The target was a GNAT family N-acetyltransferase from Streptomyces.

Target sequence: MPSVVRRRVDADLGACAAVLAEVHAHSGYPHHWPEEPVRWLTPDGLTAAWVAEAGGVVLGHAALCGREVSRLYVSPGARGLGLGARLLAAVEAEAAARGVRLVLEVKTSDVSAVALYERRGWARRGTERQEWGVSGATEEVMVHRYEAPVGGREAGA

Starting minibinder sequence: QSYKFRFDSGRVIVVANDAELRVFLAEHFGIEADSDLASALVADRKLLRRIAAENGARVEFNPSIQ

Modelled complex:
Amino acid sequence: MPSVVRRRVDADLGACAAVLAEVHAHSGYPHHWPEEPVRWLTPDGLTAAWVAEAGGVVLGHAALCGREVSRLYVSPGARGLGLGARLLAAVEAEAAARGVRLVLEVKTSDVSAVALYERRGWARRGTERQEWGVSGATEEVMVHRYEAPVGGREAGA
Amino acid sequence: QSYKFRFDSGRVIVVANDAELRVFLAEHFGIEADSDLASALVADRKLLRRIAAENGARVEFNPSIQ
């Protein structure tokens, strides 16, 4: 059954939240489960969002918030099919159309996401420590910052 | 609602919800968690940005990495 990547519509939000719950249970993304997942998927500053789907079943999600790639995830049962790369490509195309250079943050422990970004030519611009939580319940999380390659196409090249 | 604070020192602190924000305000800005001021800061993003700036920090709401 062929998959497609398309713009997200409001009717997708329930399914996007369900896939997010699968991802969270499987690998802990997002680190802290949002109290209102649909609201988390519709943050202030959202520019555009996409789903990957097959036969009407949502299998993955990506968003663009300003110049940041955000909320990129794929159902655990659909991993290894290139959907992450296809979702990222859709965000890259929108950014190119808008004339913005993409950035993102990713936990250093998310080896598959790091591999995806680097394979697609994203440049690691820094690594920093972040403290997640308050009081004696803090966790230290190492995060890479990435910047997209300058234009996917060079004139005359 | 979650919060990411980036301090001028380079320290980055991520706060998962409003209850944690109240604790954060006490620990880092010296604002009592159960005060009227803390309640106002939870309710008003513009005020929180201003108070964070006065304490050497910038705040991002609902960060993608959390």

All structures, and every gain or loss in binding, were computed rather than measured.

The first candidate carried V12Y in the binder's second strand, where valine lay against target Q130 and formed a backbone hydrogen bond with target E131. Bearing this substitution, the binder was predicted to bind less strongly, so the starting design remained the parent sequence. Tyrosine kept those contacts and hydrogen-bonded to target E128, but binder R6 lost its salt bridge to that glutamate. The ring may have disturbed its neighbours more than it helped.

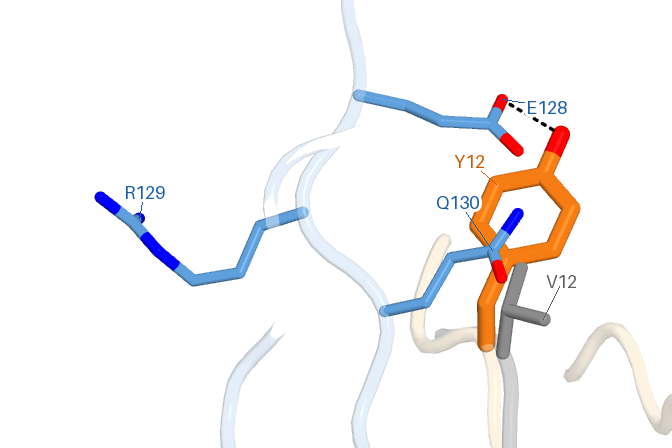
V12Y beside target E128, R129 and Q130, with the old side chain gray, the new one orange and target residues blue. Throughout, dashed lines are the polar contacts of just the one model drawn; a bond that most other predictions lack is treated as absent in the text.

S64V changed a serine in the binder's C-terminal loop that hydrogen-bonded to target E68 and touched target S70. The computed takeaway was that binding held steady, and the parent stayed. Valine only grazed the target, while binder Q66 found different backbone partners, perhaps offsetting the lost hydrogen bond.

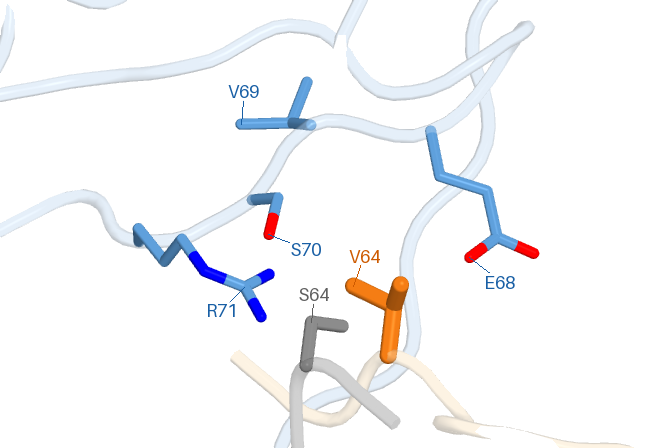
S64V with target E68, V69, S70 and R71.

A16R+Q66R altered two loop residues: A16 touched target H32, while Q66 rested on target W40 and bonded to the backbone of target H31. If tested, this candidate was expected to come out behind the parent. The binding pose shifted. R16 gained hydrogen bonds, and R66 formed a salt bridge with target D110 but sat near the positive target R79. Repulsion or the shift may have outweighed the gains, though neither mutation was tested alone.

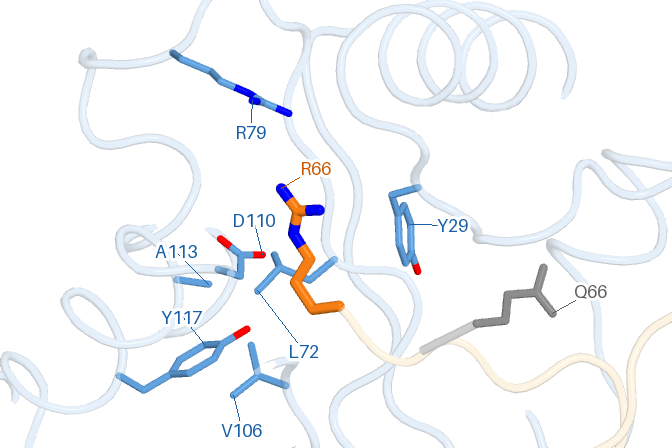
Q66R, with the old binder laid onto the new pose, near target Y29, R79, V106 and D110.

V15F enlarged a second-strand valine that only brushed target V134. This variant was predicted to bind worse. Phenylalanine found no stable partner, and in the binder's first helix V23 lost target V134 while E27 lost its hydrogen bonds to target S135. The extra bulk probably nudged that helix away from the target loop.

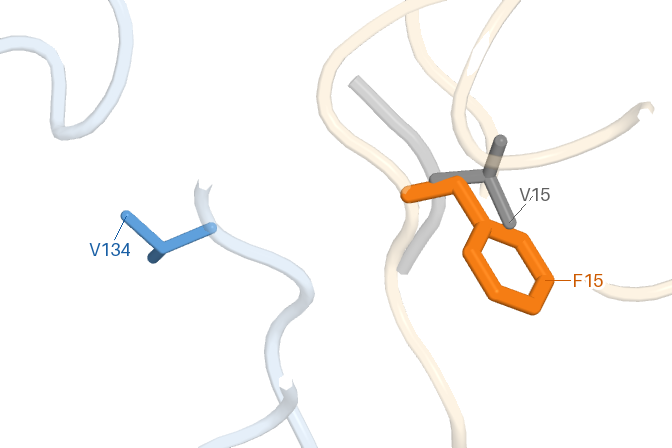
V15F beside target V134.

K4Q replaced a first-strand lysine that formed a salt bridge with target E105. With this substitution, the modelled binder held the target less strongly. Glutamine made only glancing contact with target E105 and Q130. As no other contacts changed, the missing charge pair was the likely cause.

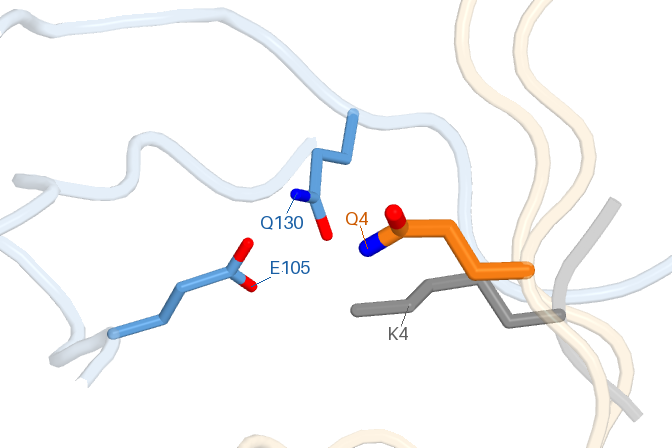
K4Q with target E105 and Q130.

V12E returned to the strand valine lying against target Q130. Here the prediction was that binding deteriorated sharply. Glutamate kept the backbone pairing and hydrogen-bonded to target Q130, but brought negative charge close to target E105 and E128. Repulsion from this acidic patch probably overwhelmed the added bond.

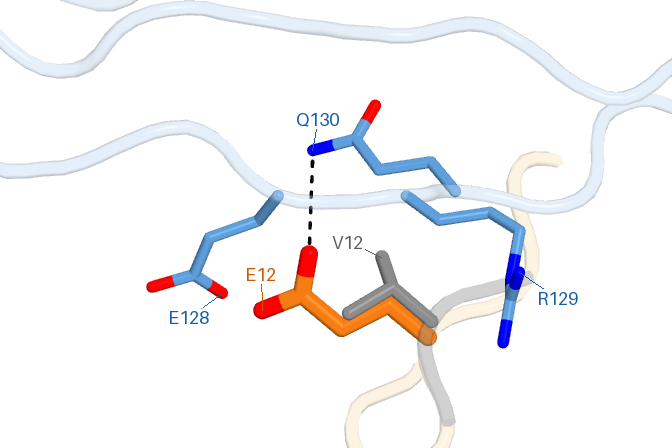
V12E with target E128, R129 and Q130.

V14M+I65L changed two hydrophobic residues. In the second strand, V14 paired with the backbone of target E131 and G133 and touched target W132; in the C-terminal loop, I65 nestled among target E105, V106, K107, W132 and V143. This candidate was expected to finish ahead, and it became the parent sequence. M14 preserved the valine's contacts, L65 kept all but K107, and binder S64 gained a hydrogen bond to target S70. The more flexible side chains may have fitted better around W132, but neither could be credited alone.

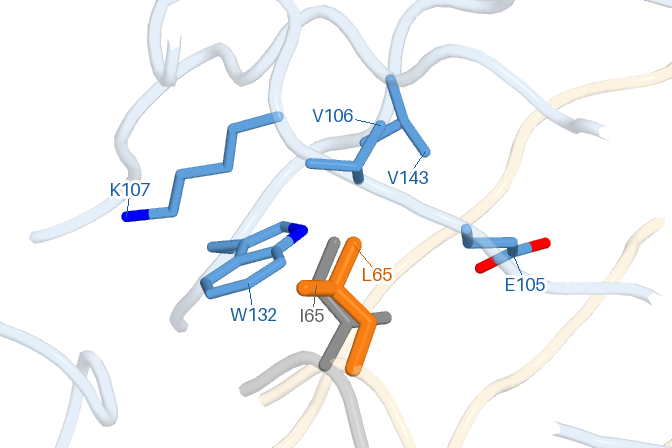
I65L among target E105, V106, K107, W132 and V143.

I13A+E27L changed a second-strand isoleucine that leaned on target E131 and a first-helix glutamate that hydrogen-bonded to the side chain and backbone of target S135. The variant bound worse in the prediction. Alanine scarcely reached E131, and leucine touched S135 but could not hydrogen-bond through its side chain. Either loss could have been responsible.

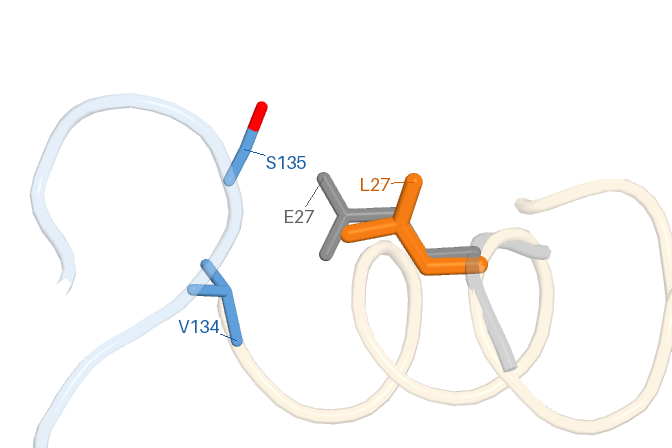
E27L beside target V134 and S135.

S64D revisited the loop serine, which now hydrogen-bonded to target E68 and S70. Bearing aspartate, the binder was predicted to bind more strongly, and this became the parent sequence. D64 left E68, hydrogen-bonded to target Y29 and the backbone of target R71, and stayed against S70. Binder K4 also gained a hydrogen bond to target Q130, and binder R6 a salt bridge to target E105. Since valine had made no difference here, the gain probably came from the carboxylate finding better hydrogen-bond partners.

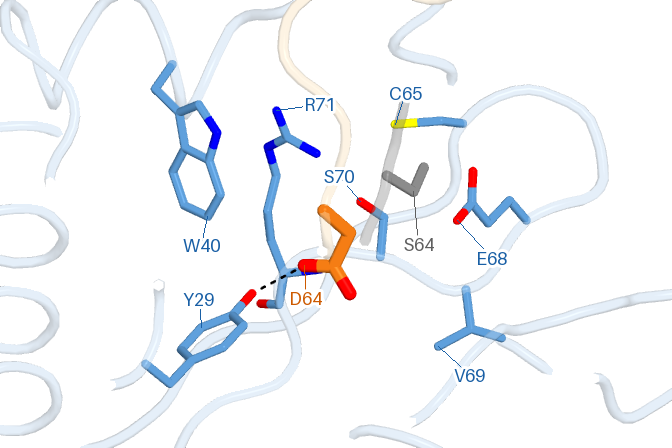
S64D with target Y29, E68, S70, R71 and their neighbours.

E60Y replaced a third-strand glutamate that sat near the similarly charged target E68. The computed verdict was that binding deteriorated. Tyrosine made no lasting target contact, and binder K4 lost its bond to target Q130. Removing an apparent repulsion did not help, and the contacts did not fully explain why.

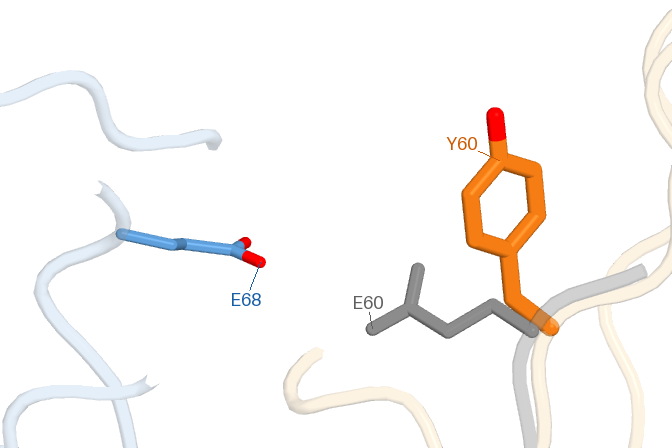
E60Y near target E68.

M14E+R45N altered the strand methionine, by now touching target H32 and W132, and a third-helix arginine that formed a salt bridge with target D44 while lying near target R39. If tested, the pair was expected to fall far behind the parent. E14 kept the backbone pairing and hydrogen-bonded to W132 but lost H32, while N45 hardly reached D44. Placing a charge against the tryptophan and giving up the salt bridge were both plausible costs.

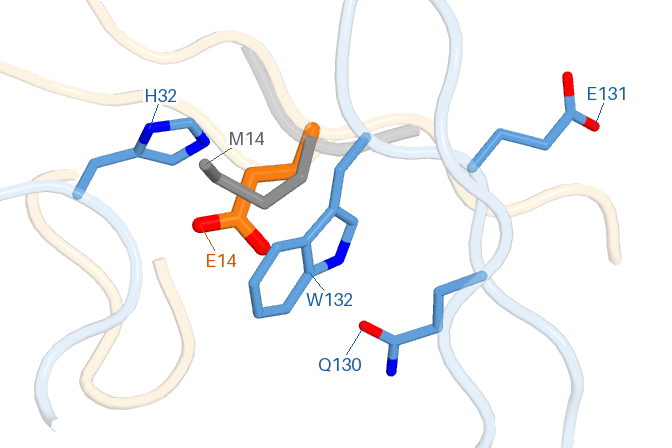
M14E with target H32, Q130, E131 and W132.

M14I+L65R changed the same methionine and the loop leucine seated among target E105, V106, W132 and V143. This variant was predicted to bind much worse. I14 retained W132 but lost H32, and R65 left the leucine's site for a salt bridge with target D110 and a hydrogen bond to target Y117. Vacating that largely hydrophobic site was a likely cost, although the isoleucine may have contributed.

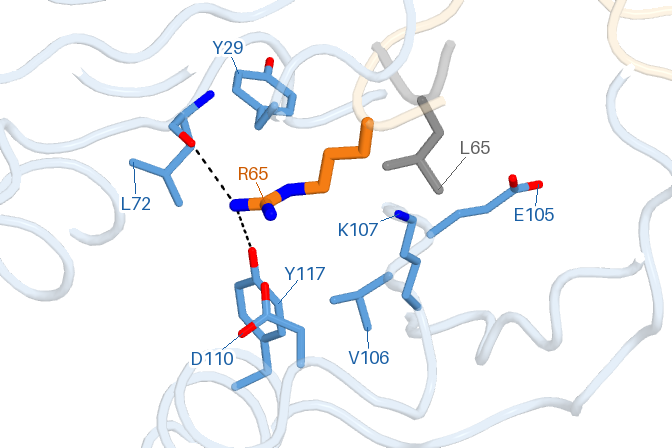
L65R with target E105, V106, D110, Y117 and their neighbours.

V12I+L65I combined changes at the strand valine beside target Q130 and the loop leucine beside target W132. With these substitutions, the binder was expected to bind less strongly. I12 additionally reached target E128 and I65 kept the leucine's partners, but binder K4 lost its bond to target Q130 and binder R6 its bridge to target E105. Small shape changes seemed to unsettle the nearby polar contacts, though the two effects could not be separated.

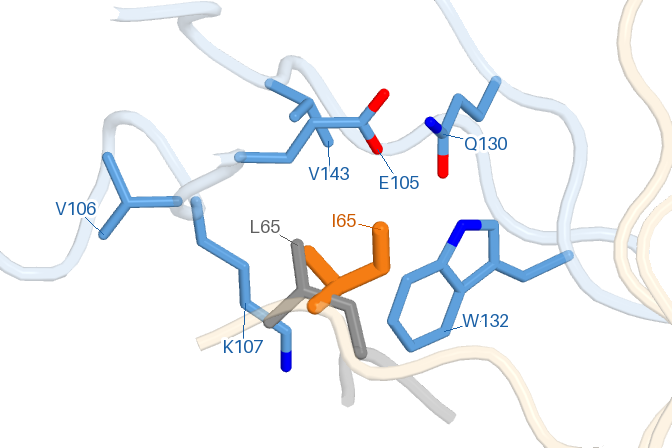
L65I among target E105, V106, K107, Q130, W132 and V143.

K4D+I13K changed the first-strand lysine that engaged target E105 and Q130 and the second-strand isoleucine against target E131. The predicted takeaway was a steep decline in binding. No reliable bound arrangement emerged, so new contacts could not be read. Aspartate facing E105 would probably be repelled, consistent with the K4Q result, but the part played by K13 remained unknown.

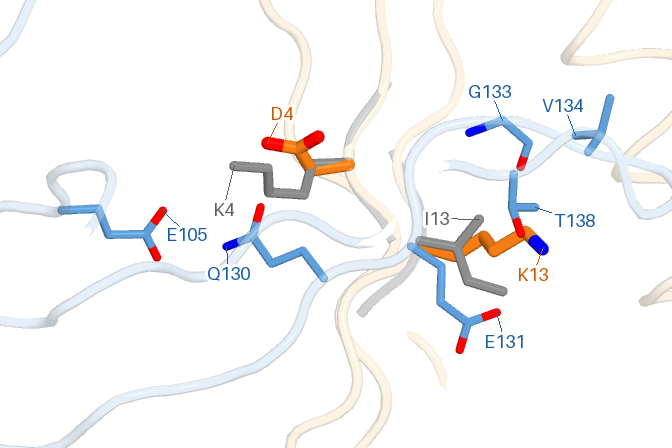
K4D+I13K laid onto the parent's pose, near target E105, Q130, E131 and V134.

R11Y replaced a second-strand arginine that lay along target E131 and formed a salt bridge with it. This candidate was expected to come out far behind the parent. Tyrosine still touched and hydrogen-bonded to E131, while binder K4 and Q66 lost bonds to target Q130 and H31, respectively. A neutral hydrogen bond was apparently a poor substitute for the charge pair.

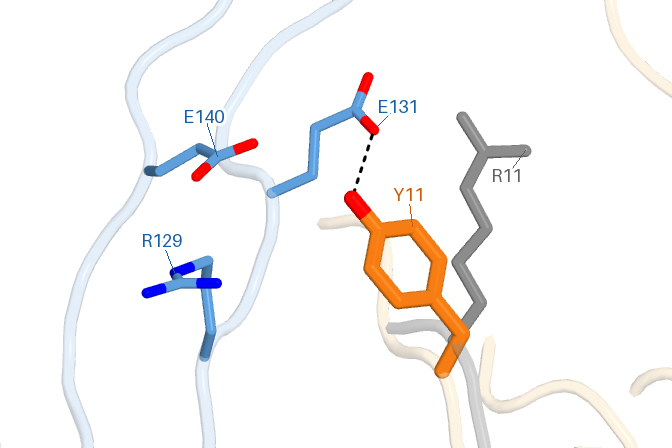
R11Y with target R129, E131 and E140.

E60N+L65I changed the third-strand glutamate near target E68 and the loop leucine against target V106 and W132. This variant bound much worse in the model. N60 had no persistent target contact and I65 kept the leucine's partners, while binder N62 lost target W40 and binder K4 lost target Q130. The contacts left the size of the drop unexplained, although each position had also been changed in another candidate that fell behind.

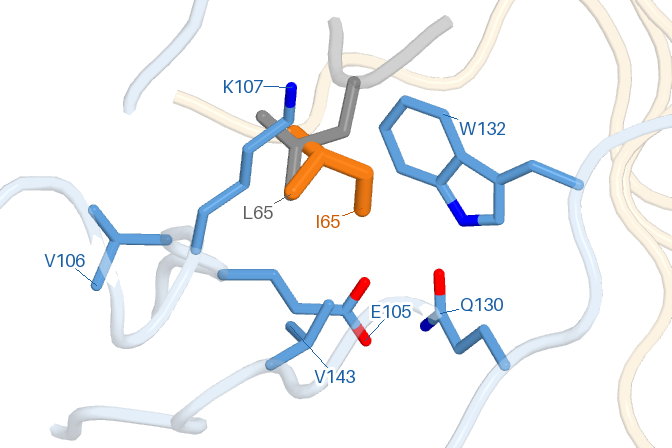
L65I, from the E60N+L65I candidate, among target E105, V106, K107, Q130, W132 and V143.

The best design overall was V14M+S64D+I65L, predicted to bind far better than the starting design, with a confidently modelled interface.

Final sequence: QSYKFRFDSGRVIMVANDAELRVFLAEHFGIEADSDLASALVADRKLLRRIAAENGARVEFNPDLQ

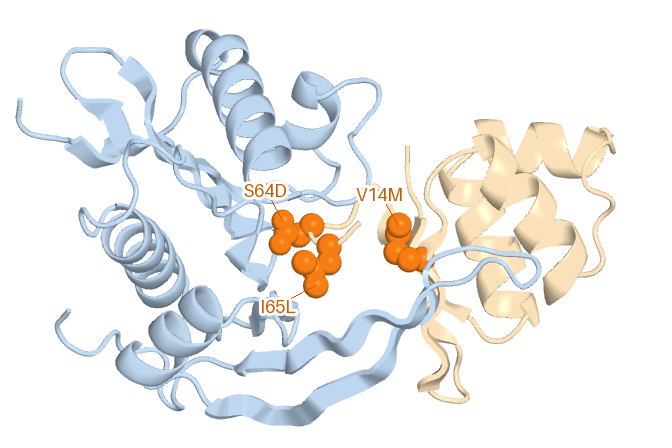
The final complex, with the target pale blue, the binder pale orange and the side chains that differ from the start as orange spheres.

The predictions favored a binder whose second strand paired with the backbone of target E131 and G133, with positive side chains facing the acidic surface nearby: binder K4 and R6 toward target E105 and E128, and binder R11 toward target E131. Position 12 did best as a small, uncharged valine, and position 15 as valine rather than an aromatic ring. Hydrophobic M14 and L65 against target W132 were favored together, along with an aspartate at 64 bonding to target Y29 and the R71 backbone.

Binder I13, A16, E27, R45 and Q66 supplied supporting contacts and seemed worth keeping, though they were only changed in pairs. So did E60, despite its acidic neighbour. The predictions argued against negative charge facing target E105 and E128, against removing the positive charge at 4 or 11, and, less certainly, against charged side chains at 14 or 65.